# Mutating a minibinder against SlyA

Target, the bacterial transcriptional regulator SlyA: MNTLLADEGISYRQMQVLAWLAMEGDQSQADLSRCMGVEPPTVVSVIDRMERDGLIERKACPDDRRKRIISPTERALPVWERIIGCAKRINQRATKGLTKSEIATLRSLLERVHTNLEGD

Starting minibinder: SDDEVFEGVRTPEDLAAAARRVLREARERPGSEDARERARRIMRRLIRRAAGNPVLRRYLSLMLEQFEAGLPPLMALHDVLYGRQ

This is the structural model for those sequences.
């Protein structure tokens, strides 16, 4: 995953931010730190870079002006599309030679792993 | 029913929130092909409802594509194999 993302100029942490925003909606930096399993200074660094690149923007939360919400910009869409392309290529290579039944089983198992880790 | 998802869905923000709920519900039933097919069916309807808003339509389409590609499960596998960093 990291090698294919690097070829597209995308870090694994940037991929995590965009994927979590898509799944959960706009989130605070604290929420992203928790979801990504990394320390706040690491998240701040990633978010600062993404904001500088125009991929995300920081907004004040309507309900709590002390809370900053991270939102993807329209410029993030091509980047997110490239990330999904990398995932599809990995899936194609990883499942080469597997039957349809085997692929269905593998997806089920991975989804269970994801669910277990999502609960932290 | 599928139509339940569309109750009170009026704004672009409502469409995006509905999409997230539908995909979250499918993730909560890992291994259920019925849940995945239901999610696809509903997502296609949501994308059609966004036809007048090309940016929103593309965003919803990418949400479905991310779900189909299994990107969140791949991130989880990476964390298991290499640990969280």

Effects on binding were assessed from models of the complex, so all structures and outcomes here were computed, not measured.

Initially, the binder's fourth helix laid Tyr59, Leu62, Met63 and Gln66 around target Trp80, flanked by salt bridges to target Glu81 and Lys88. Its fifth helix set Met75 against target Met15, Gln16, Ala19 and Trp20. Binder Arg20 and Arg27 met target Met23, while binder Pro30 and Arg36 reached target Glu111.

## Glu68Ile/Asp79Ile

Adding Glu68Ile/Asp79Ile to the starting design, the first running best, was expected to weaken binding. Position 68 lost its backbone hydrogen bond to target Arg107, while Ile79 settled against target Tyr12 and Gln16, which aspartate had only grazed. The binder shifted, and the new packing apparently did not compensate.

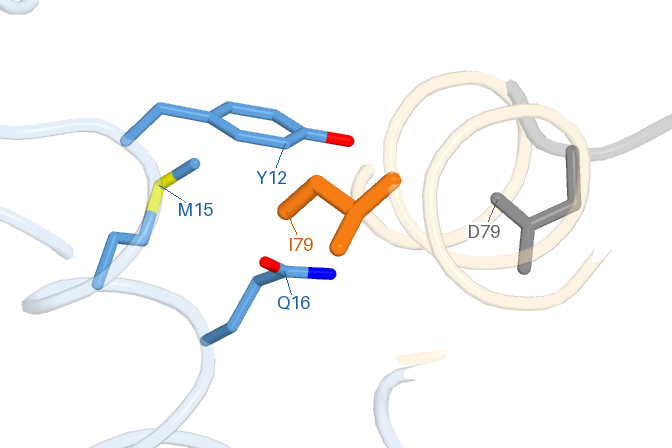
Asp79Ile near target Tyr12, Met15 and Gln16, with the old binder overlaid on the new pose (old side chain gray, new orange, target blue). The close-ups each come from a single predicted structure, whose polar contacts are dashed; the text counts only contacts that most of the models share.

## Arg20Met/Val55Ala

Consider Arg20Met/Val55Ala, which greatly hurt predicted binding. Arg20 had lain along target Met23, Glu24 and Gly25, and Val55 against target Glu74. The candidate could not be placed reliably, so the cause remained uncertain, though losing a positive charge beside target Glu24 may have mattered.

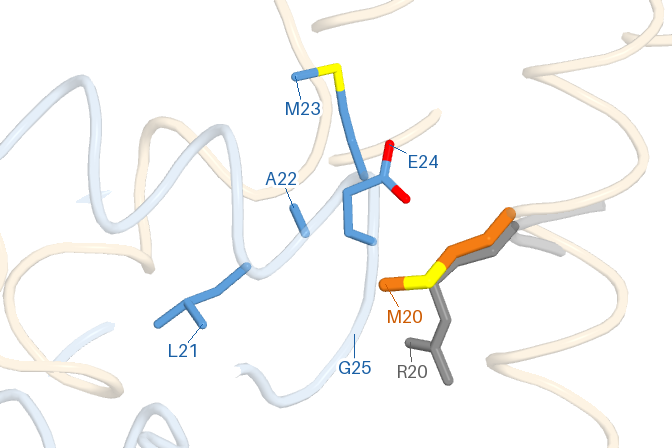
Arg20Met overlaid on the earlier pose, beside target Leu21 through Gly25.

## Leu62Tyr/Pro73Asp

Compared with the running best, Leu62Tyr/Pro73Asp was predicted to reduce affinity. The binder docked differently: position 62 left target Leu77, Trp80 and Glu81 for Ala87 and Lys88, and Asp73 lost proline's packing against target Leu110 and Glu111. Tyrosine may have been too large for leucine's niche.

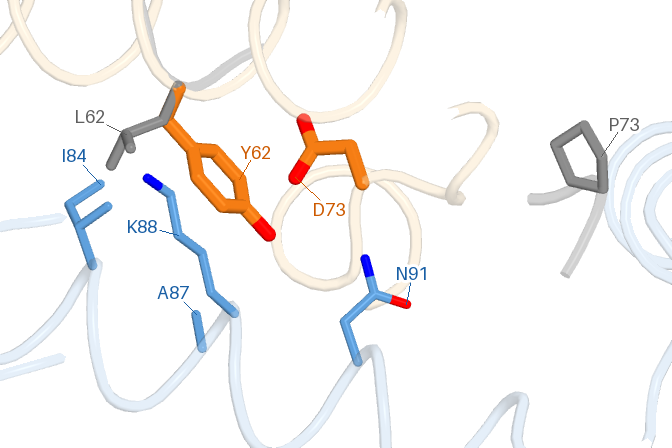
Leu62Tyr/Pro73Asp near target Ile84, Ala87, Lys88 and Asn91, with the old binder overlaid on the new pose.

## Arg36Gln/Leu62Tyr

Arg36Gln/Leu62Tyr produced far looser modelled binding, with no dependable arrangement of the complex. Neutral glutamine could not keep Arg36's salt bridge to target Glu111. Tyrosine again replaced the leucine beside target Trp80, though neither candidate isolated its effect.

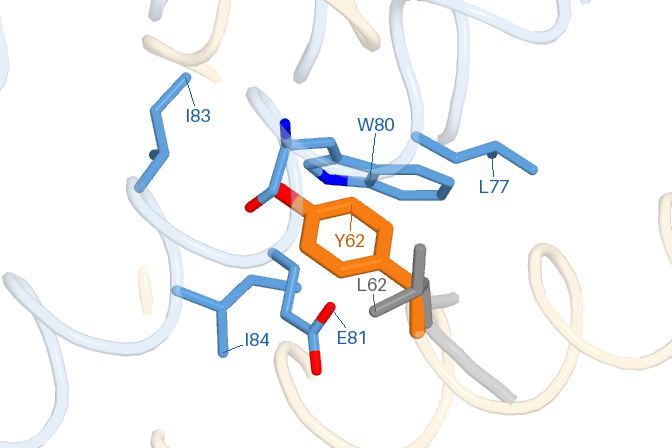
Leu62Tyr overlaid on the earlier pose, among target Leu77, Trp80, Glu81 and Ile84.

## Pro73Val/Leu77Val

Adding Pro73Val/Leu77Val was expected to make little difference to binding. Val73 kept proline's contacts with target Leu110 and Glu111, whereas the shorter Val77 scarcely reached Leu110. Close packing there seemed dispensable, but a tie did not replace the running best.

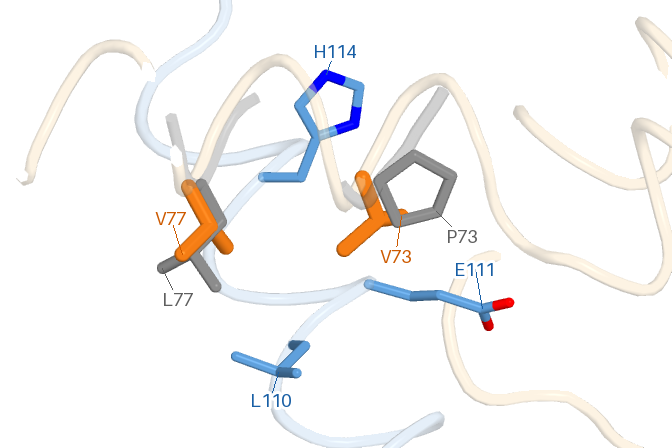
Pro73Val/Leu77Val beside target Leu110, Glu111 and His114.

## Arg20Gln/Met63Tyr

Next came Arg20Gln/Met63Tyr, which hurt predicted binding. Gln20 hydrogen-bonded to the backbone of target Ala22 but gave up Glu24 and Gly25. Tyr63 kept target Trp80 and added Ala22, yet binder Gln66 stopped packing against Trp80, perhaps crowded by the new ring.

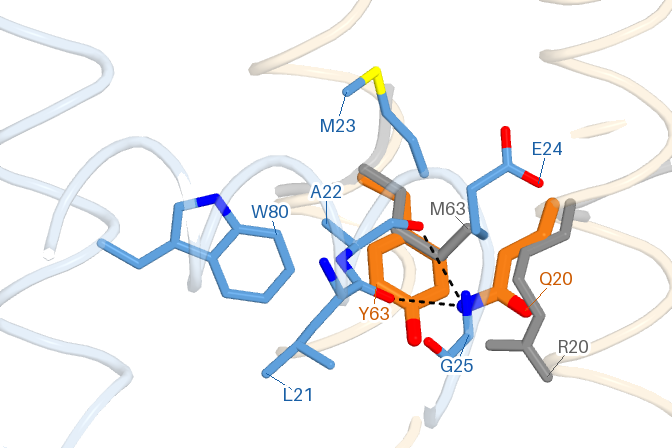
Arg20Gln/Met63Tyr with target Leu21 through Gly25 and Trp80.

## Arg27Phe/Met75Phe

Arg27Phe/Met75Phe was predicted to roughly preserve affinity. Phe27 touched target Met23 as arginine had, suggesting that this contact needed no charge. Phe75 kept target Met15 but exchanged Gln16, Ala19 and Trp20 for Met1 and Tyr12. Neither mutation was retained.

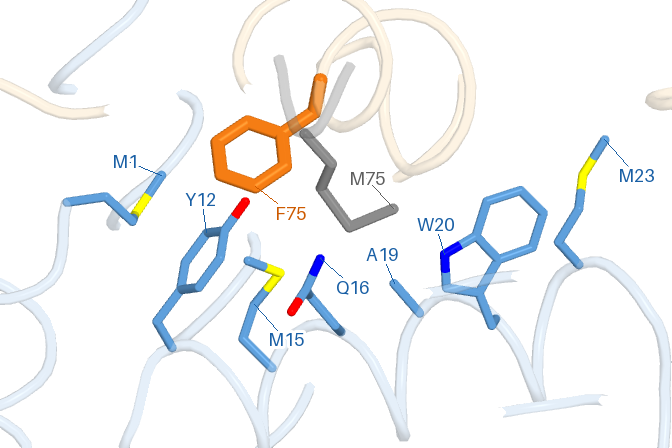
Met75Phe among target Met1, Tyr12, Met15, Gln16, Ala19 and Trp20.

## Glu65Gln/Arg84Asn

Glu65Gln/Arg84Asn gave about equivalent computed binding. Gln65 stayed against target Ile84 without the salt bridge to Lys88. Position 84 left target Leu117 and Asp120 to hydrogen-bond with Arg13 and the backbone of Met36 and Gly37, possibly offsetting the losses. The starting design remained the running best.

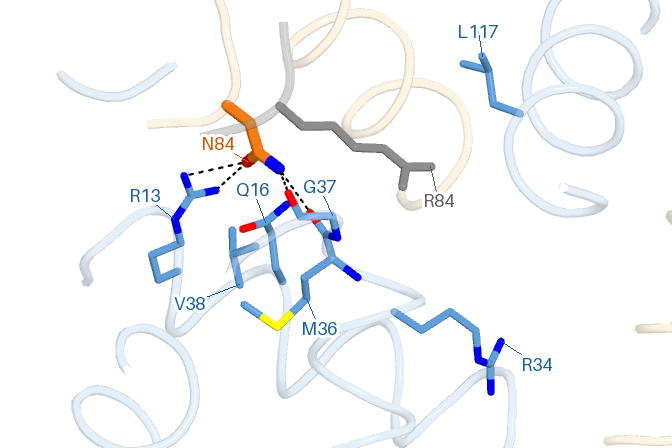
Arg84Asn with target Arg13, Met36, Gly37 and Leu117.

## Pro73Gln/Leu74Glu

Adding Pro73Gln/Leu74Glu was expected to tighten binding, and this candidate became the running best. Gln73 left target Leu110 and Glu111 and only brushed Arg107, while position 74 moved from target Ala87 to Met1. These contacts hardly explained the gain. It may have arisen indirectly, since target Arg107 gained packing from binder Pro30 and a salt bridge from binder Glu33.

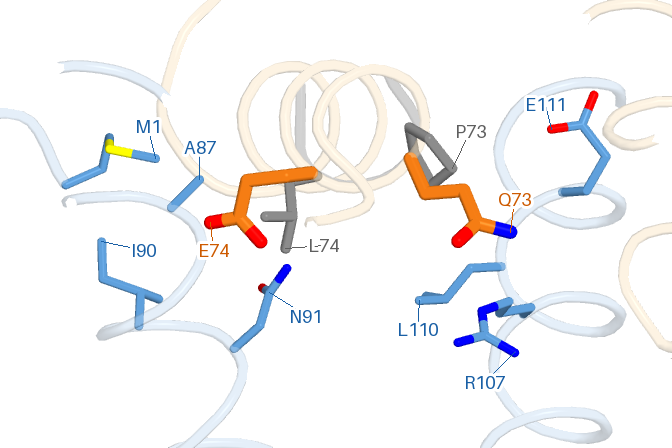
Pro73Gln/Leu74Glu with target Met1, Ala87, Arg107, Leu110 and Glu111.

## Arg20Glu/Gly31Leu

Take Arg20Glu/Gly31Leu, which severely hurt predicted binding and left the binder's position unresolved. In the new running best, Arg20 hydrogen-bonded to the backbone of target Ala22 and lay against Glu24, which could repel a glutamate. Gly31 had only skimmed target Ala104 and Ser108, but leucine may have strained the binder's loop.

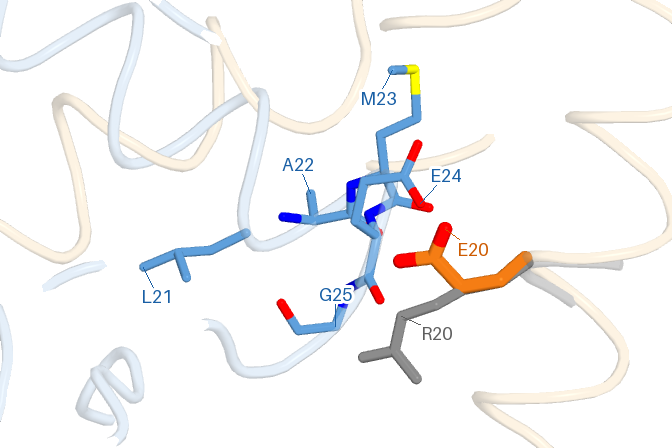
Arg20Glu overlaid on the earlier pose, beside target Leu21 through Gly25.

## Arg20Glu/Glu33Gln

Relative to the running best, Arg20Glu/Glu33Gln was predicted to reduce affinity sharply. No trustworthy complex emerged. Alongside the charge reversal, Gln33 removed the charge that had paired with target Arg107. Every candidate replacing Arg20 had fared worse, which implicated that arginine, although it was never mutated alone.

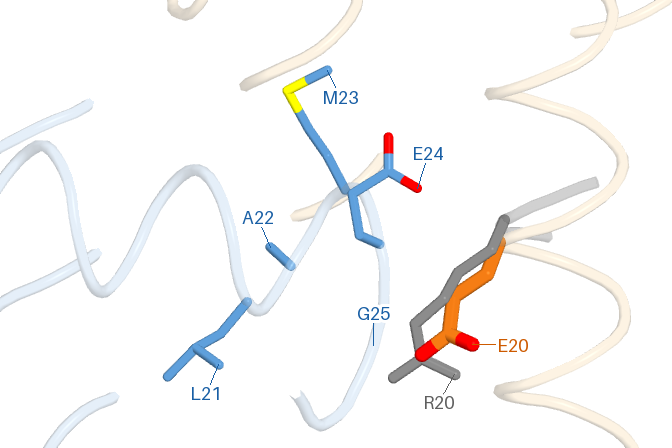
Arg20Glu with target Ala22, Met23, Glu24 and Gly25.

## Leu71Gln/Gln73Leu

Leu71Gln/Gln73Leu produced much the same modelled binding and was not kept. Position 71 traded packing against target Ala87 for backbone hydrogen bonds to Asn91 and Arg107, and Leu73 nestled against target Ala94, Leu106 and Arg107. The binder shifted, and its Pro30 lost contacts, perhaps cancelling those gains.

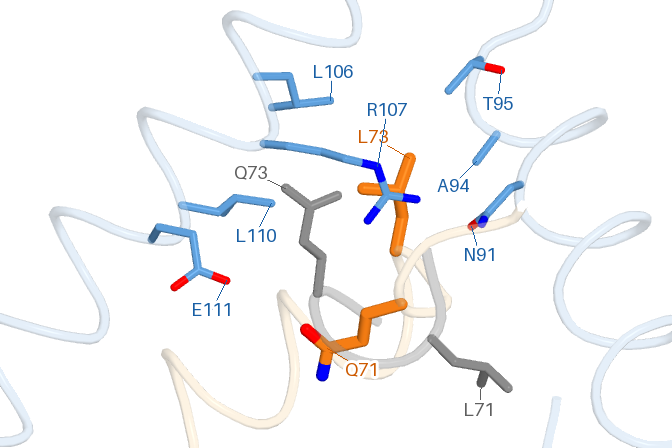
Leu71Gln/Gln73Leu near target Asn91, Ala94, Leu106 and Arg107.

## Gln66Leu/Leu71Met

Adding Gln66Leu/Leu71Met was expected to weaken binding. Gln66 had hydrogen-bonded to target Trp80 and the backbone of Ala19, whereas Leu66 merely rested against target Met23 and Ile84. Met71 added target Met15 and Ile83 to its Ala87 contact, but extra nonpolar packing seemed a poor substitute for those bonds.

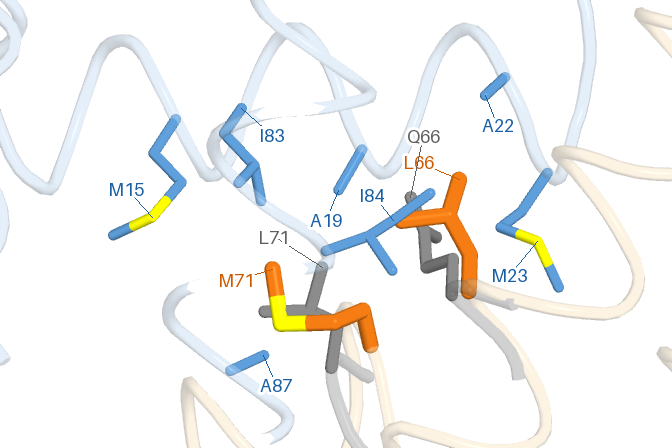
Gln66Leu/Leu71Met among target Met15, Ala19, Met23, Ile83, Ile84 and Ala87.

## Arg27Gln/Met75Lys

Now consider Arg27Gln/Met75Lys, which hurt predicted binding. Gln27 nearly lost target Met23. Lys75 abandoned target Met15, Gln16 and Ala19 and hardly met Trp20, plausibly because burying a charge in this largely nonpolar patch was costly. Uncharged phenylalanine had been tolerated at both positions.

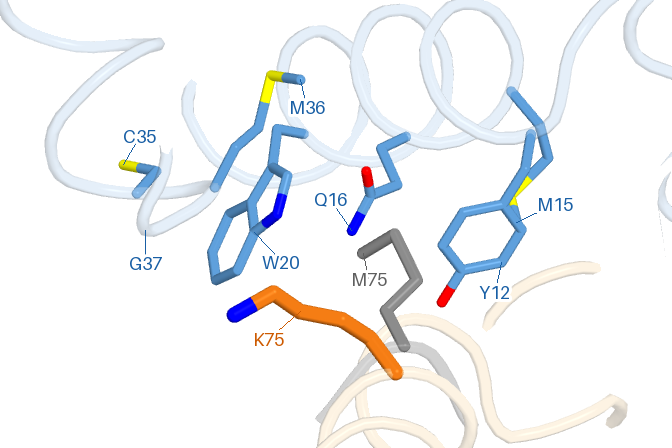
Met75Lys near target Tyr12, Met15, Gln16 and Trp20.

## Gly52Asp/Glu74Leu

Gly52Asp/Glu74Leu was predicted to enhance affinity, and both mutations joined Gln73 in the running best. The restored Leu74 packed against target Ala87 and Ile90, a nonpolar surface suited to leucine, where glutamate had touched Met1. Binder Asp79 also gained a hydrogen bond to target His114. Position 52 made no lasting target contact before or after, so its share of the gain was unknown.

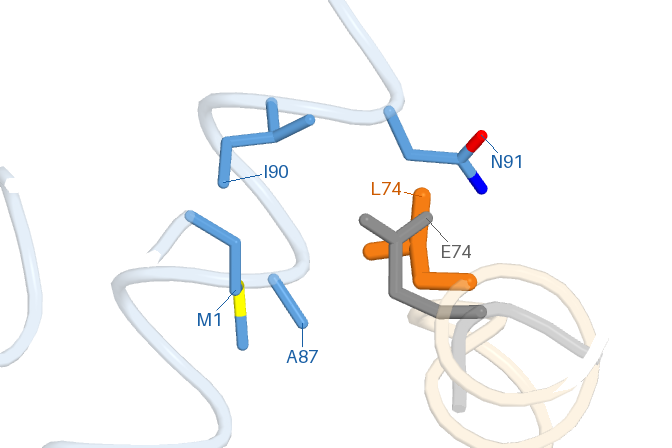
Glu74Leu with target Met1, Ala87, Ile90 and Asn91.

## Met63Gln/Asp79Gln

Against the new running best, Met63Gln/Asp79Gln produced far looser computed binding. Gln63 still touched target Trp80 and added a hydrogen bond to the backbone of Ala22, but Gln79 lost target His114. That loss, or a polar amide replacing methionine beside the tryptophan, could have contributed.

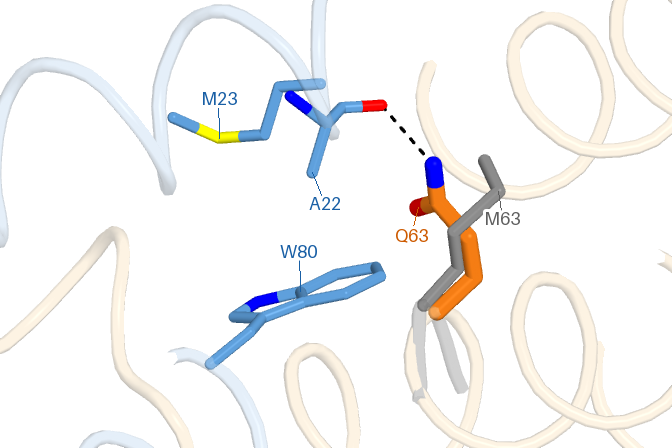
Met63Gln beside target Ala22, Met23 and Trp80.

## Leu74Gln/Ala76Arg

Adding Leu74Gln/Ala76Arg was expected to leave binding about unchanged, and it was not adopted. Gln74 preserved the packing against target Ala87 and Ile90 and hydrogen-bonded to the Ala87 backbone. Arg76 formed salt bridges with target Glu111 and Glu118, but binder Asp79 lost target His114, possibly an even exchange.

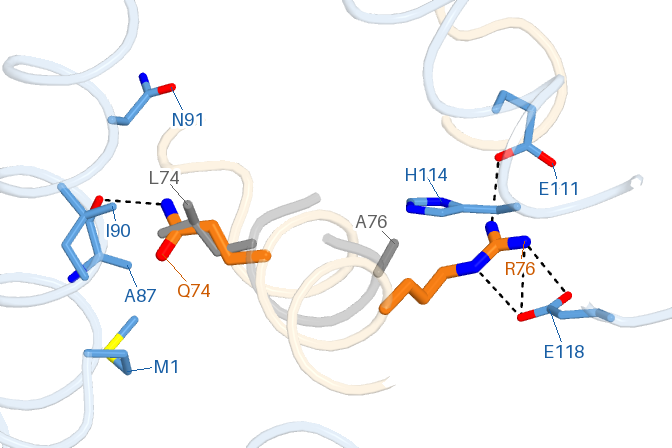
Leu74Gln/Ala76Arg with target Ala87, Ile90, Glu111, His114 and Glu118.

## Pro30Gln/Tyr59Phe

The next candidate, Pro30Gln/Tyr59Phe, hurt predicted binding. Gln30 kept target Arg107 but lost proline's contacts with Ser108 and Glu111, while Phe59 kept target Trp80 and added target Leu77. Proline's rigidity may have positioned the binder's loop, although a role for the tyrosine hydroxyl could not be excluded.

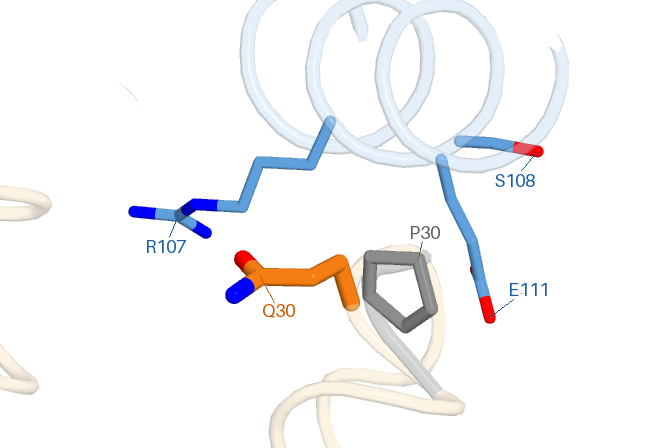
Pro30Gln beside target Arg107, Ser108 and Glu111.

## Glu65His/Leu74Phe

Glu65His/Leu74Phe produced looser modelled binding than the running best. His65 remained against target Ile84 but lost the salt bridge to Lys88, and Phe74 kept target Ile90 while exchanging Ala87 for Met1. The Gln65 candidate had tolerated losing that bridge, so a poor fit of either ring seemed the likelier cause.

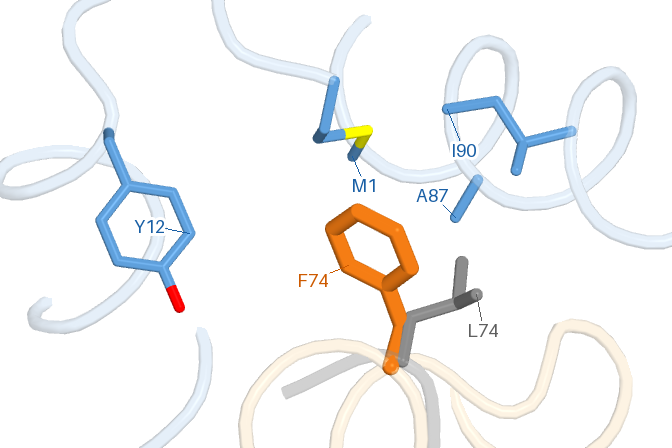
Leu74Phe among target Met1, Tyr12, Ala87 and Ile90.

## Gly52Asp/Pro73Gln and the SlyA interface

The best design overall: SDDEVFEGVRTPEDLAAAARRVLREARERPGSEDARERARRIMRRLIRRAADNPVLRRYLSLMLEQFEAGLPQLMALHDVLYGRQ

With Leu74 restored, it differed from the start only by Gly52Asp/Pro73Gln. Its predicted binding was far better and its interface was confidently modelled. Neither new residue made a substantial target contact, so their influence was presumably indirect.

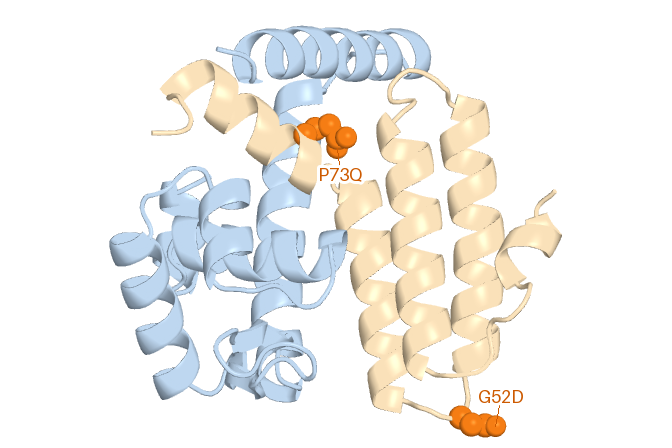
The final complex, with the target pale blue, the binder pale orange and side chains changed from the start as orange spheres.

The predictions favored a binder that surrounded target Trp80 with Tyr59, nonpolar Leu62 and Met63, and hydrogen-bonding Gln66. They also favored a nonpolar residue at position 75 against target Met15, and leucine or the similarly sized glutamine at 74 against target Ala87 and Ile90. Around this core, they preferred positive Arg20 beside target Glu24, Pro30 and acidic Glu33 at target Arg107, and Asp79 near target His114.

Because mutations came in pairs, individual warnings remained inferences. The predictions argued against replacing Arg20 or Asp79, putting tyrosine at 62 or 63, removing the amide at 66, placing phenylalanine at 74, or introducing glutamine at 63 or lysine at 75.